The target was a bacterial transcriptional regulator of the XRE family.

Target sequence: MDEGAILQELGTRIRAQRKRIGLTQEALALVANVDRSYYGAVERGERNVTFTVLCRLCIALRCDVAALTEALPPGE

Starting binder sequence: SIRELKEEVRRFLREEGGAASEEGKRVMRELARALGEPHLIELLAMAERFPPEQRRRAIEALAENLIAMAEAQ

Predicted complex (target, then binder):
């Protein structure tokens, strides 16, 4: 299992959803109550996001955890 | 108009705590609707559940986001 590739793909999806709904990184981090520096690293695939943080992000992003994690890990 | 609503939000941002006031939030909701961004109204509601300092910061960040979106029009 390539953990780095999984985290990079998840971060890419989070960034795309944030841009789709028009939020800056600062606004999203504040609304989700997540440290801005930590949030930036999540988008770049540099942090292993915790499940509860992922849930808070999904609420602010107006998407499901299932939607963000579809076909992750890749393989089939 | 979007221009007028944008300037009202900017005015409330210049006042300490103004964007978080009931009138500031009302204008922000109107701007979000005019921009076709109703999800920002839901985010404003989420911010209300935060402690006062976090709430103020989140609402101010959302106000700045709305202004930027309006300027991109």
């Amino acid at each position: 299992m390539d953990e780095g590739a999984i985290l990079q793909e998840l971060g890419t999806r989070i960034r795309a959803q944030r841009k789709r709904i028009g939020l800056t990184q600062e606004a999203l981090a504040l609304v989700a109550n997540v440290d801005r520096s930590y949030y930036g690293a999540v988008e770049r695939g540099e942090r292993n996001v915790t499940f509860t943080v992922l849930c808070r992000l999904c609420i602010a992003l107006r998407c499901d955890v299932a939607a963000l994690t579809e076909a992750l890990p890749p393989g089939e | 108009s979007i221009r007028e609503l944008k300037e009202e939000v900017r005015r409330f941002l210049r006042e300490e705590g103004g964007a978080a006031s009931e009138e500031g939030k009302r204008v922000m909701r109107e701007l979000a609707r005019a921009l076709g961004e109703p999800h920002l109204i839901e985010l404003l509601a989420m911010a209300e559940r935060f402690p006062p300092e976090q709430r103020r910061r989140a609402i101010e960040a959302l106000a700045e986001n709305l202004i930027a979106m309006a300027e991109a029009q």

All structures and outcomes here were computed, not measured, and real binding may differ.

## Round 1: Asn65

The first replacement was tyrosine in place of the binder's Asn65, a helix 4 residue that lay against target Leu23 and hydrogen-bonded to Thr24 and the backbone of Gly22 and Thr24. Predicted affinity fell sharply, and the starting design remained the running best. No reliable bound arrangement emerged. The bulky ring probably could not reproduce asparagine's close hydrogen bonds.

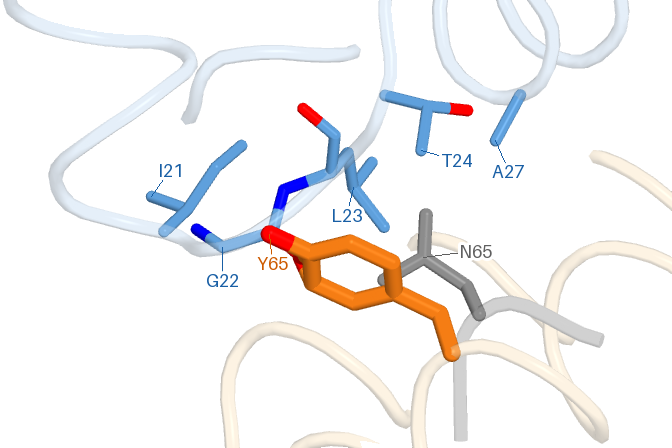
Tyrosine (orange) in place of Asn65 (gray), with target residues including Gly22, Leu23 and Thr24 in blue. Here and below, any dashes link polar atoms that lie close in one sampled model; the text counts only contacts that most of the models share.

## Round 2: His39

Tryptophan was tried in place of His39, in helix 3, which touched target Ile21 and Arg62 and hydrogen-bonded to the Ile21 backbone. Carrying it, the binder was predicted to be weaker than the running best. Its position on the target became uncertain, perhaps because the larger ring fitted poorly.

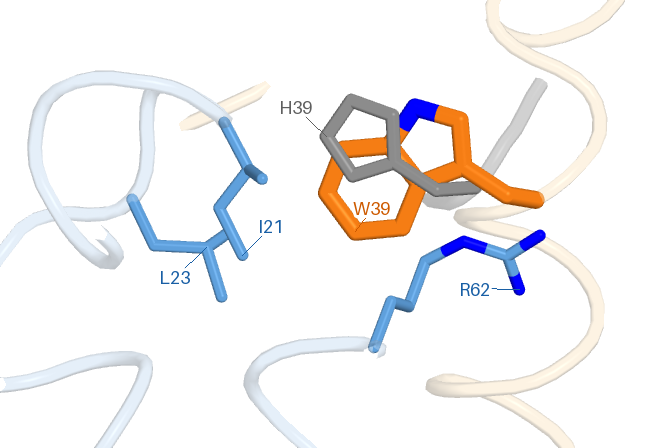
Tryptophan in place of His39, with target Ile21, Leu23 and Arg62.

## Round 3: Asn65

Glutamate in place of Asn65 altered the hydrogen-bonding partner of target Gly22 and Thr24. With it installed, the binder was modelled as inferior, with no well-defined complex. Glutamate is longer and charged, and its side chain cannot donate hydrogen bonds, which likely made it a poor match for this stretch of backbone.

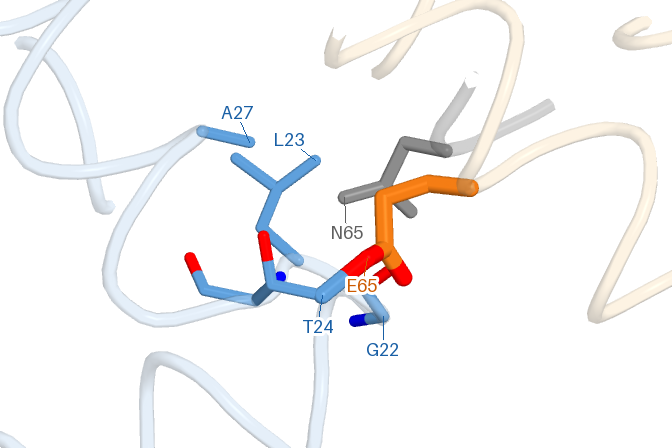
Glutamate in place of Asn65, with target Gly22, Leu23 and Thr24.

## Round 4: His39

Leucine in place of His39 removed the ring that met target Ile21 and Arg62. This produced much weaker predicted binding, and no dependable contacts could be read. Together with the tryptophan result, it suggested that the site needed histidine's shape and polarity more than hydrophobic bulk.

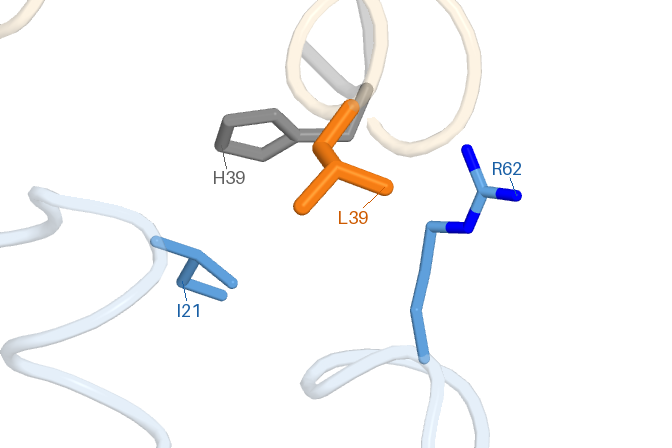
Leucine in place of His39, with target Ile21 and Arg62.

## Round 5: Leu40

Phenylalanine went in place of Leu40, a helix 3 residue that only grazed target Leu23. As a result, computed affinity increased greatly, and the variant became the running best. Phe40 rested against Leu23, while binder Asn65 gained packing against target Thr24 and binder Leu43 lost contact with target Val31. The larger hydrophobic side chain probably filled space that leucine had left open.

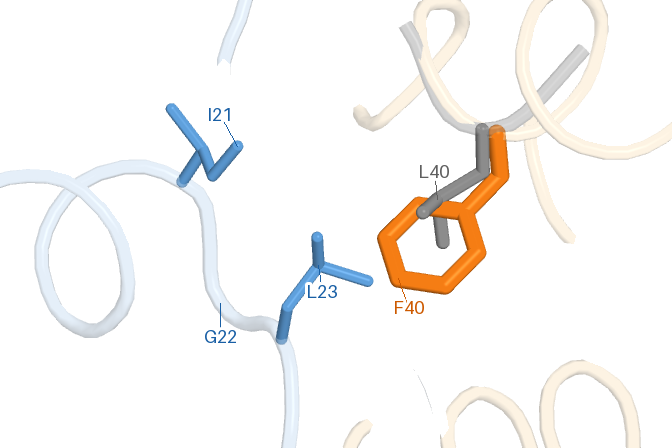
Phenylalanine in place of Leu40, with target Ile21, Gly22 and Leu23.

## Round 6: Glu37

The binder next received arginine in place of Glu37, a loop residue that brushed target Ile21. What followed was a severe impairment of predicted binding, so the running best stood. Arg37 hydrogen-bonded to the Ile21 backbone, while binder His39 moved its hydrogen bond from there to the backbone of target Ala60. These contacts alone did not explain the loss.

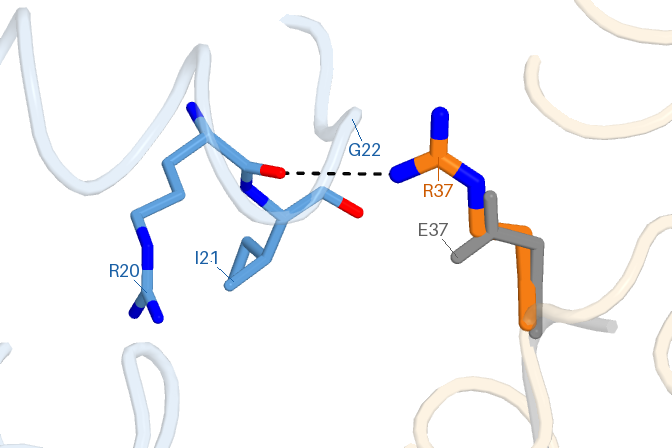
Arginine in place of Glu37, with target Arg20, Ile21 and Gly22.

## Round 7: Leu62

Lysine was put in place of Leu62, which reached from helix 4 to target Val31. Predicted affinity dropped steeply, and the binder could not be placed with confidence. Burying a charge against valine was probably costly.

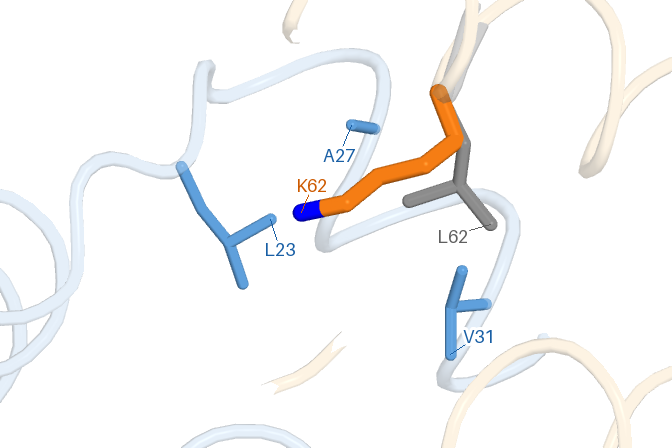
Lysine in place of Leu62, overlaid on the earlier design's pose, with target Leu23, Ala27 and Val31.

## Round 8: Phe40

Histidine in place of Phe40 changed the ring lying against target Leu23. This binder was expected to be far weaker than the running best. No convincing complex was found, suggesting that a smaller, polar ring could not supply the same hydrophobic contact.

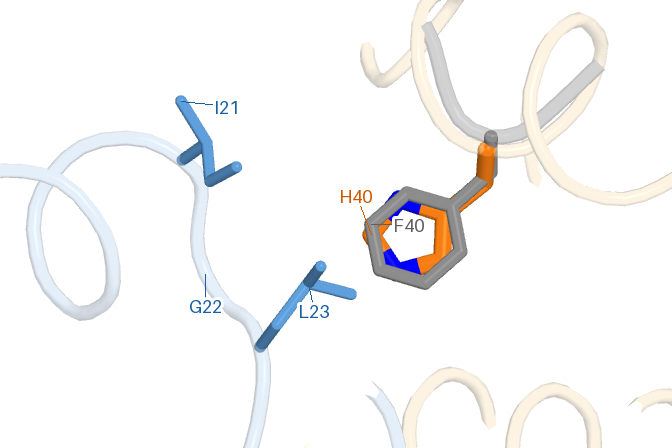
Histidine in place of Phe40, with target Ile21, Gly22 and Leu23.

## Round 9: Phe40

Serine in place of Phe40 put a small side chain at the same contact with target Leu23. With serine installed, the binder was predicted to be greatly inferior, and its placement was unresolved. Across the four residues compared here, the site appeared to reward a large nonpolar surface.

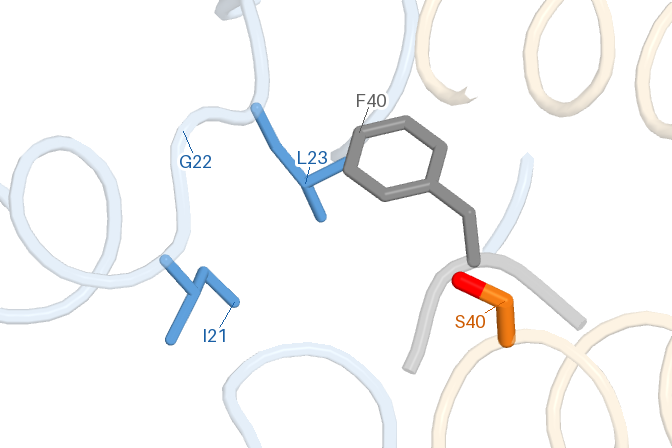
Serine in place of Phe40, with target Ile21, Gly22 and Leu23.

## Round 10: Ala58

Tyrosine went in place of Ala58, whose methyl group in helix 4 sat against target Leu30. The replacement produced far weaker modelled binding and left the interface undefined. There was probably too little room for a ring.

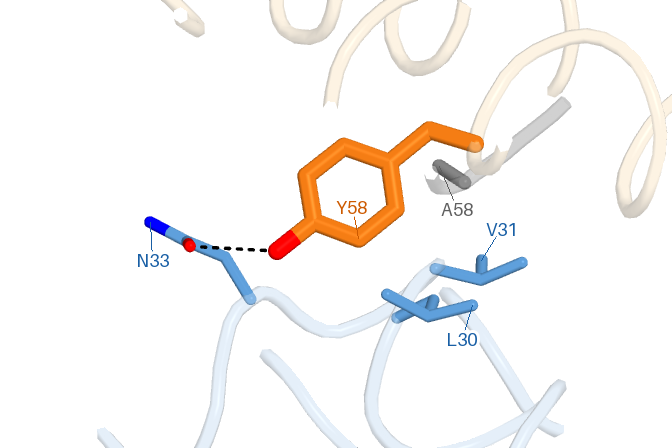
Tyrosine in place of Ala58, with target Leu30, Val31 and Asn33.

## Round 11: Leu62

Methionine was tried in place of Leu62, the neighbour of target Val31. As a result, computed affinity decreased sharply, with no trustworthy bound structure. Since methionine is nonpolar, charge could not account for both losses here. Leucine's branched shape may have fitted better than either flexible chain.

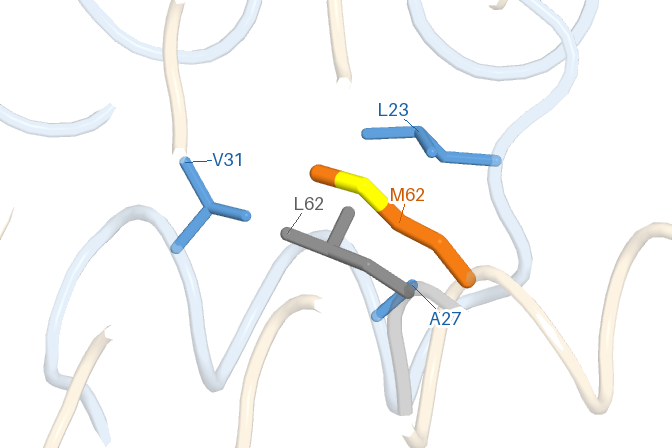
Methionine in place of Leu62, with target Leu23, Ala27 and Val31.

## Round 12: Ala68

The binder received glutamate in place of Ala68, a helix 4 residue with no lasting target contact. An enhancement of predicted binding followed, and Glu68 joined Phe40 in the running best. The glutamate only skimmed target Thr24. A polar side chain may have suited this edge, but so faint a contact did not explain the gain.

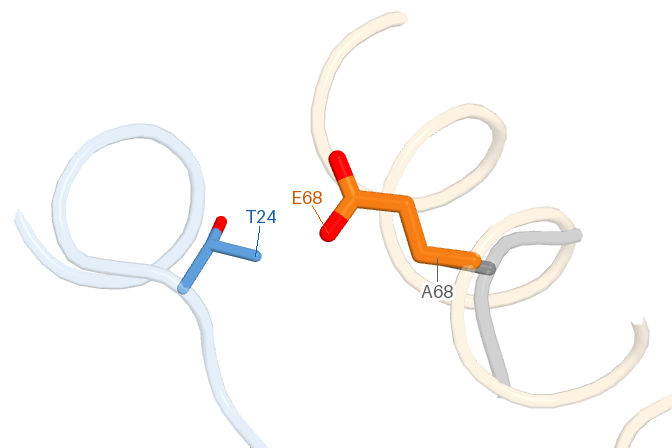
Glutamate in place of Ala68, with target Thr24.

## Round 13: Asn65

Histidine went in place of Asn65, which hydrogen-bonded to target Gly22 and Thr24 and now nestled against Leu23, Thr24 and Ala27. Predicted affinity plunged, and the bound arrangement was uncertain. Like tyrosine and glutamate, histidine probably could not match the geometry of the small amide.

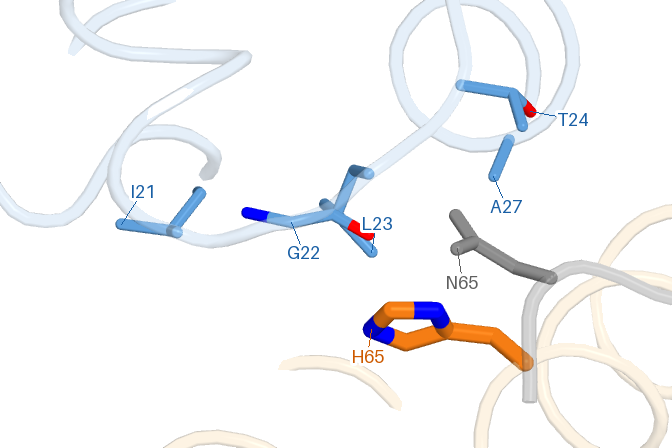
Histidine in place of Asn65, with target Gly22, Leu23, Thr24 and Ala27.

## Round 14: Glu37

Arginine was again put in place of Glu37, which still lightly touched target Ile21, this time in a binder containing Glu68. The variant was predicted to bind more strongly than the running best, and succeeded it. Arg37 again hydrogen-bonded to the Ile21 backbone, now with no contacts gained or lost elsewhere.

Only Glu68 distinguished this variant from that of round 6, so arginine's value apparently depended on the rest of the binder. The contacts did not reveal why.

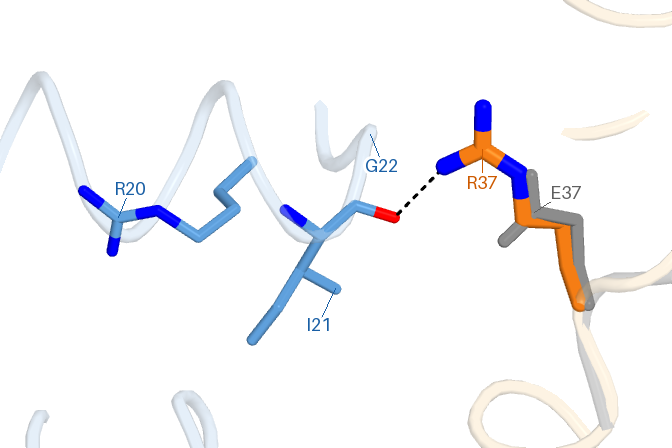
Arginine in place of Glu37, with target Arg20, Ile21 and Gly22.

## Round 15: Leu43

Phenylalanine was tried in place of Leu43, a helix 3 residue touching target Leu23 and Ala60. With it installed, the binder was modelled as far inferior and had no clear seat on the target. The replacement that had helped at position 40 probably crowded a site leucine already filled.

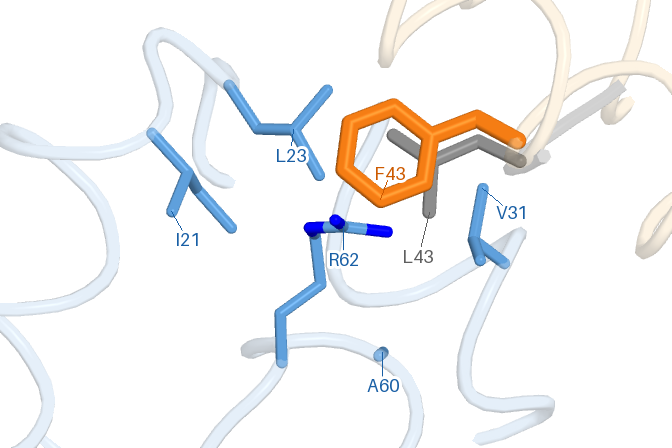
Phenylalanine in place of Leu43, with target Leu23, Val31 and Ala60.

## Round 16: Ala58

Isoleucine in place of Ala58 enlarged the side chain facing target Leu30. It produced much weaker predicted binding, without a reliable complex to inspect. As with tyrosine, lack of space was the likely cause.

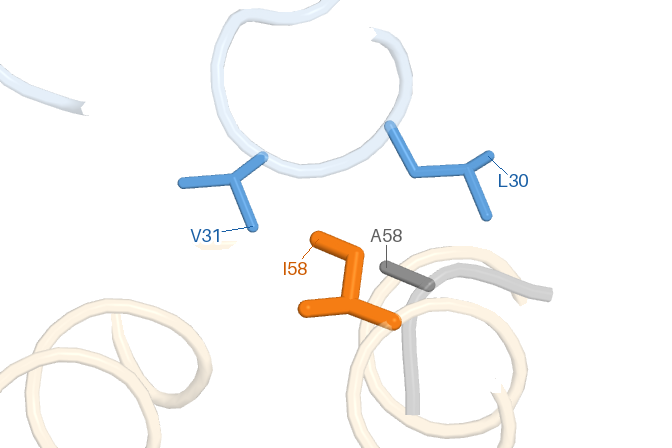
Isoleucine in place of Ala58, with target Leu30 and Val31.

## What the predictions favored

The overall best came from round 14. It carried Arg37, Phe40 and Glu68, had a confidently modelled interface, and was predicted to bind far better than the start.

Final binder sequence: SIRELKEEVRRFLREEGGAASEEGKRVMRELARALGRPHFIELLAMAERFPPEQRRRAIEALAENLIEMAEAQ

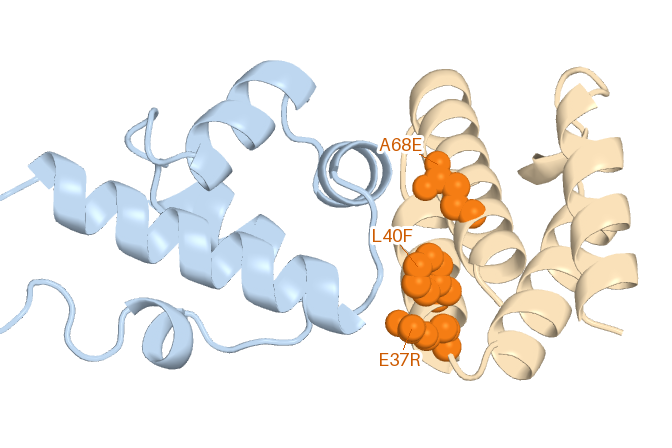
The final complex, with the target pale blue, the binder pale orange and side chains differing from the start as orange spheres.

The predictions favored a closely fitted hydrophobic core: a large nonpolar ring at binder position 40 against target Leu23, leucine at 43 against target Leu23 and Ala60, leucine at 62 against target Val31, and a small alanine at 58 against target Leu30.

Around it, they favored polar side chains that reached the target's backbone. In the final binder, Asn65 bonded to Gly22 and Thr24, His39 to Ala60, and Arg37 to Ile21, although arginine helped only with Glu68 present at the rim.

Other contacts were never varied, so their preferences remained unknown. Binder Glu42 formed a salt bridge with target Arg62, binder Gln54 hydrogen-bonded to target Asn33, and binder Met46, Phe50, Arg57 and Ala61 added packing.

The replacements to avoid, by these predictions, were extra bulk at 43 or 58, small or polar residues at 40, long flexible chains at 62, and every alternative tried for His39 and Asn65.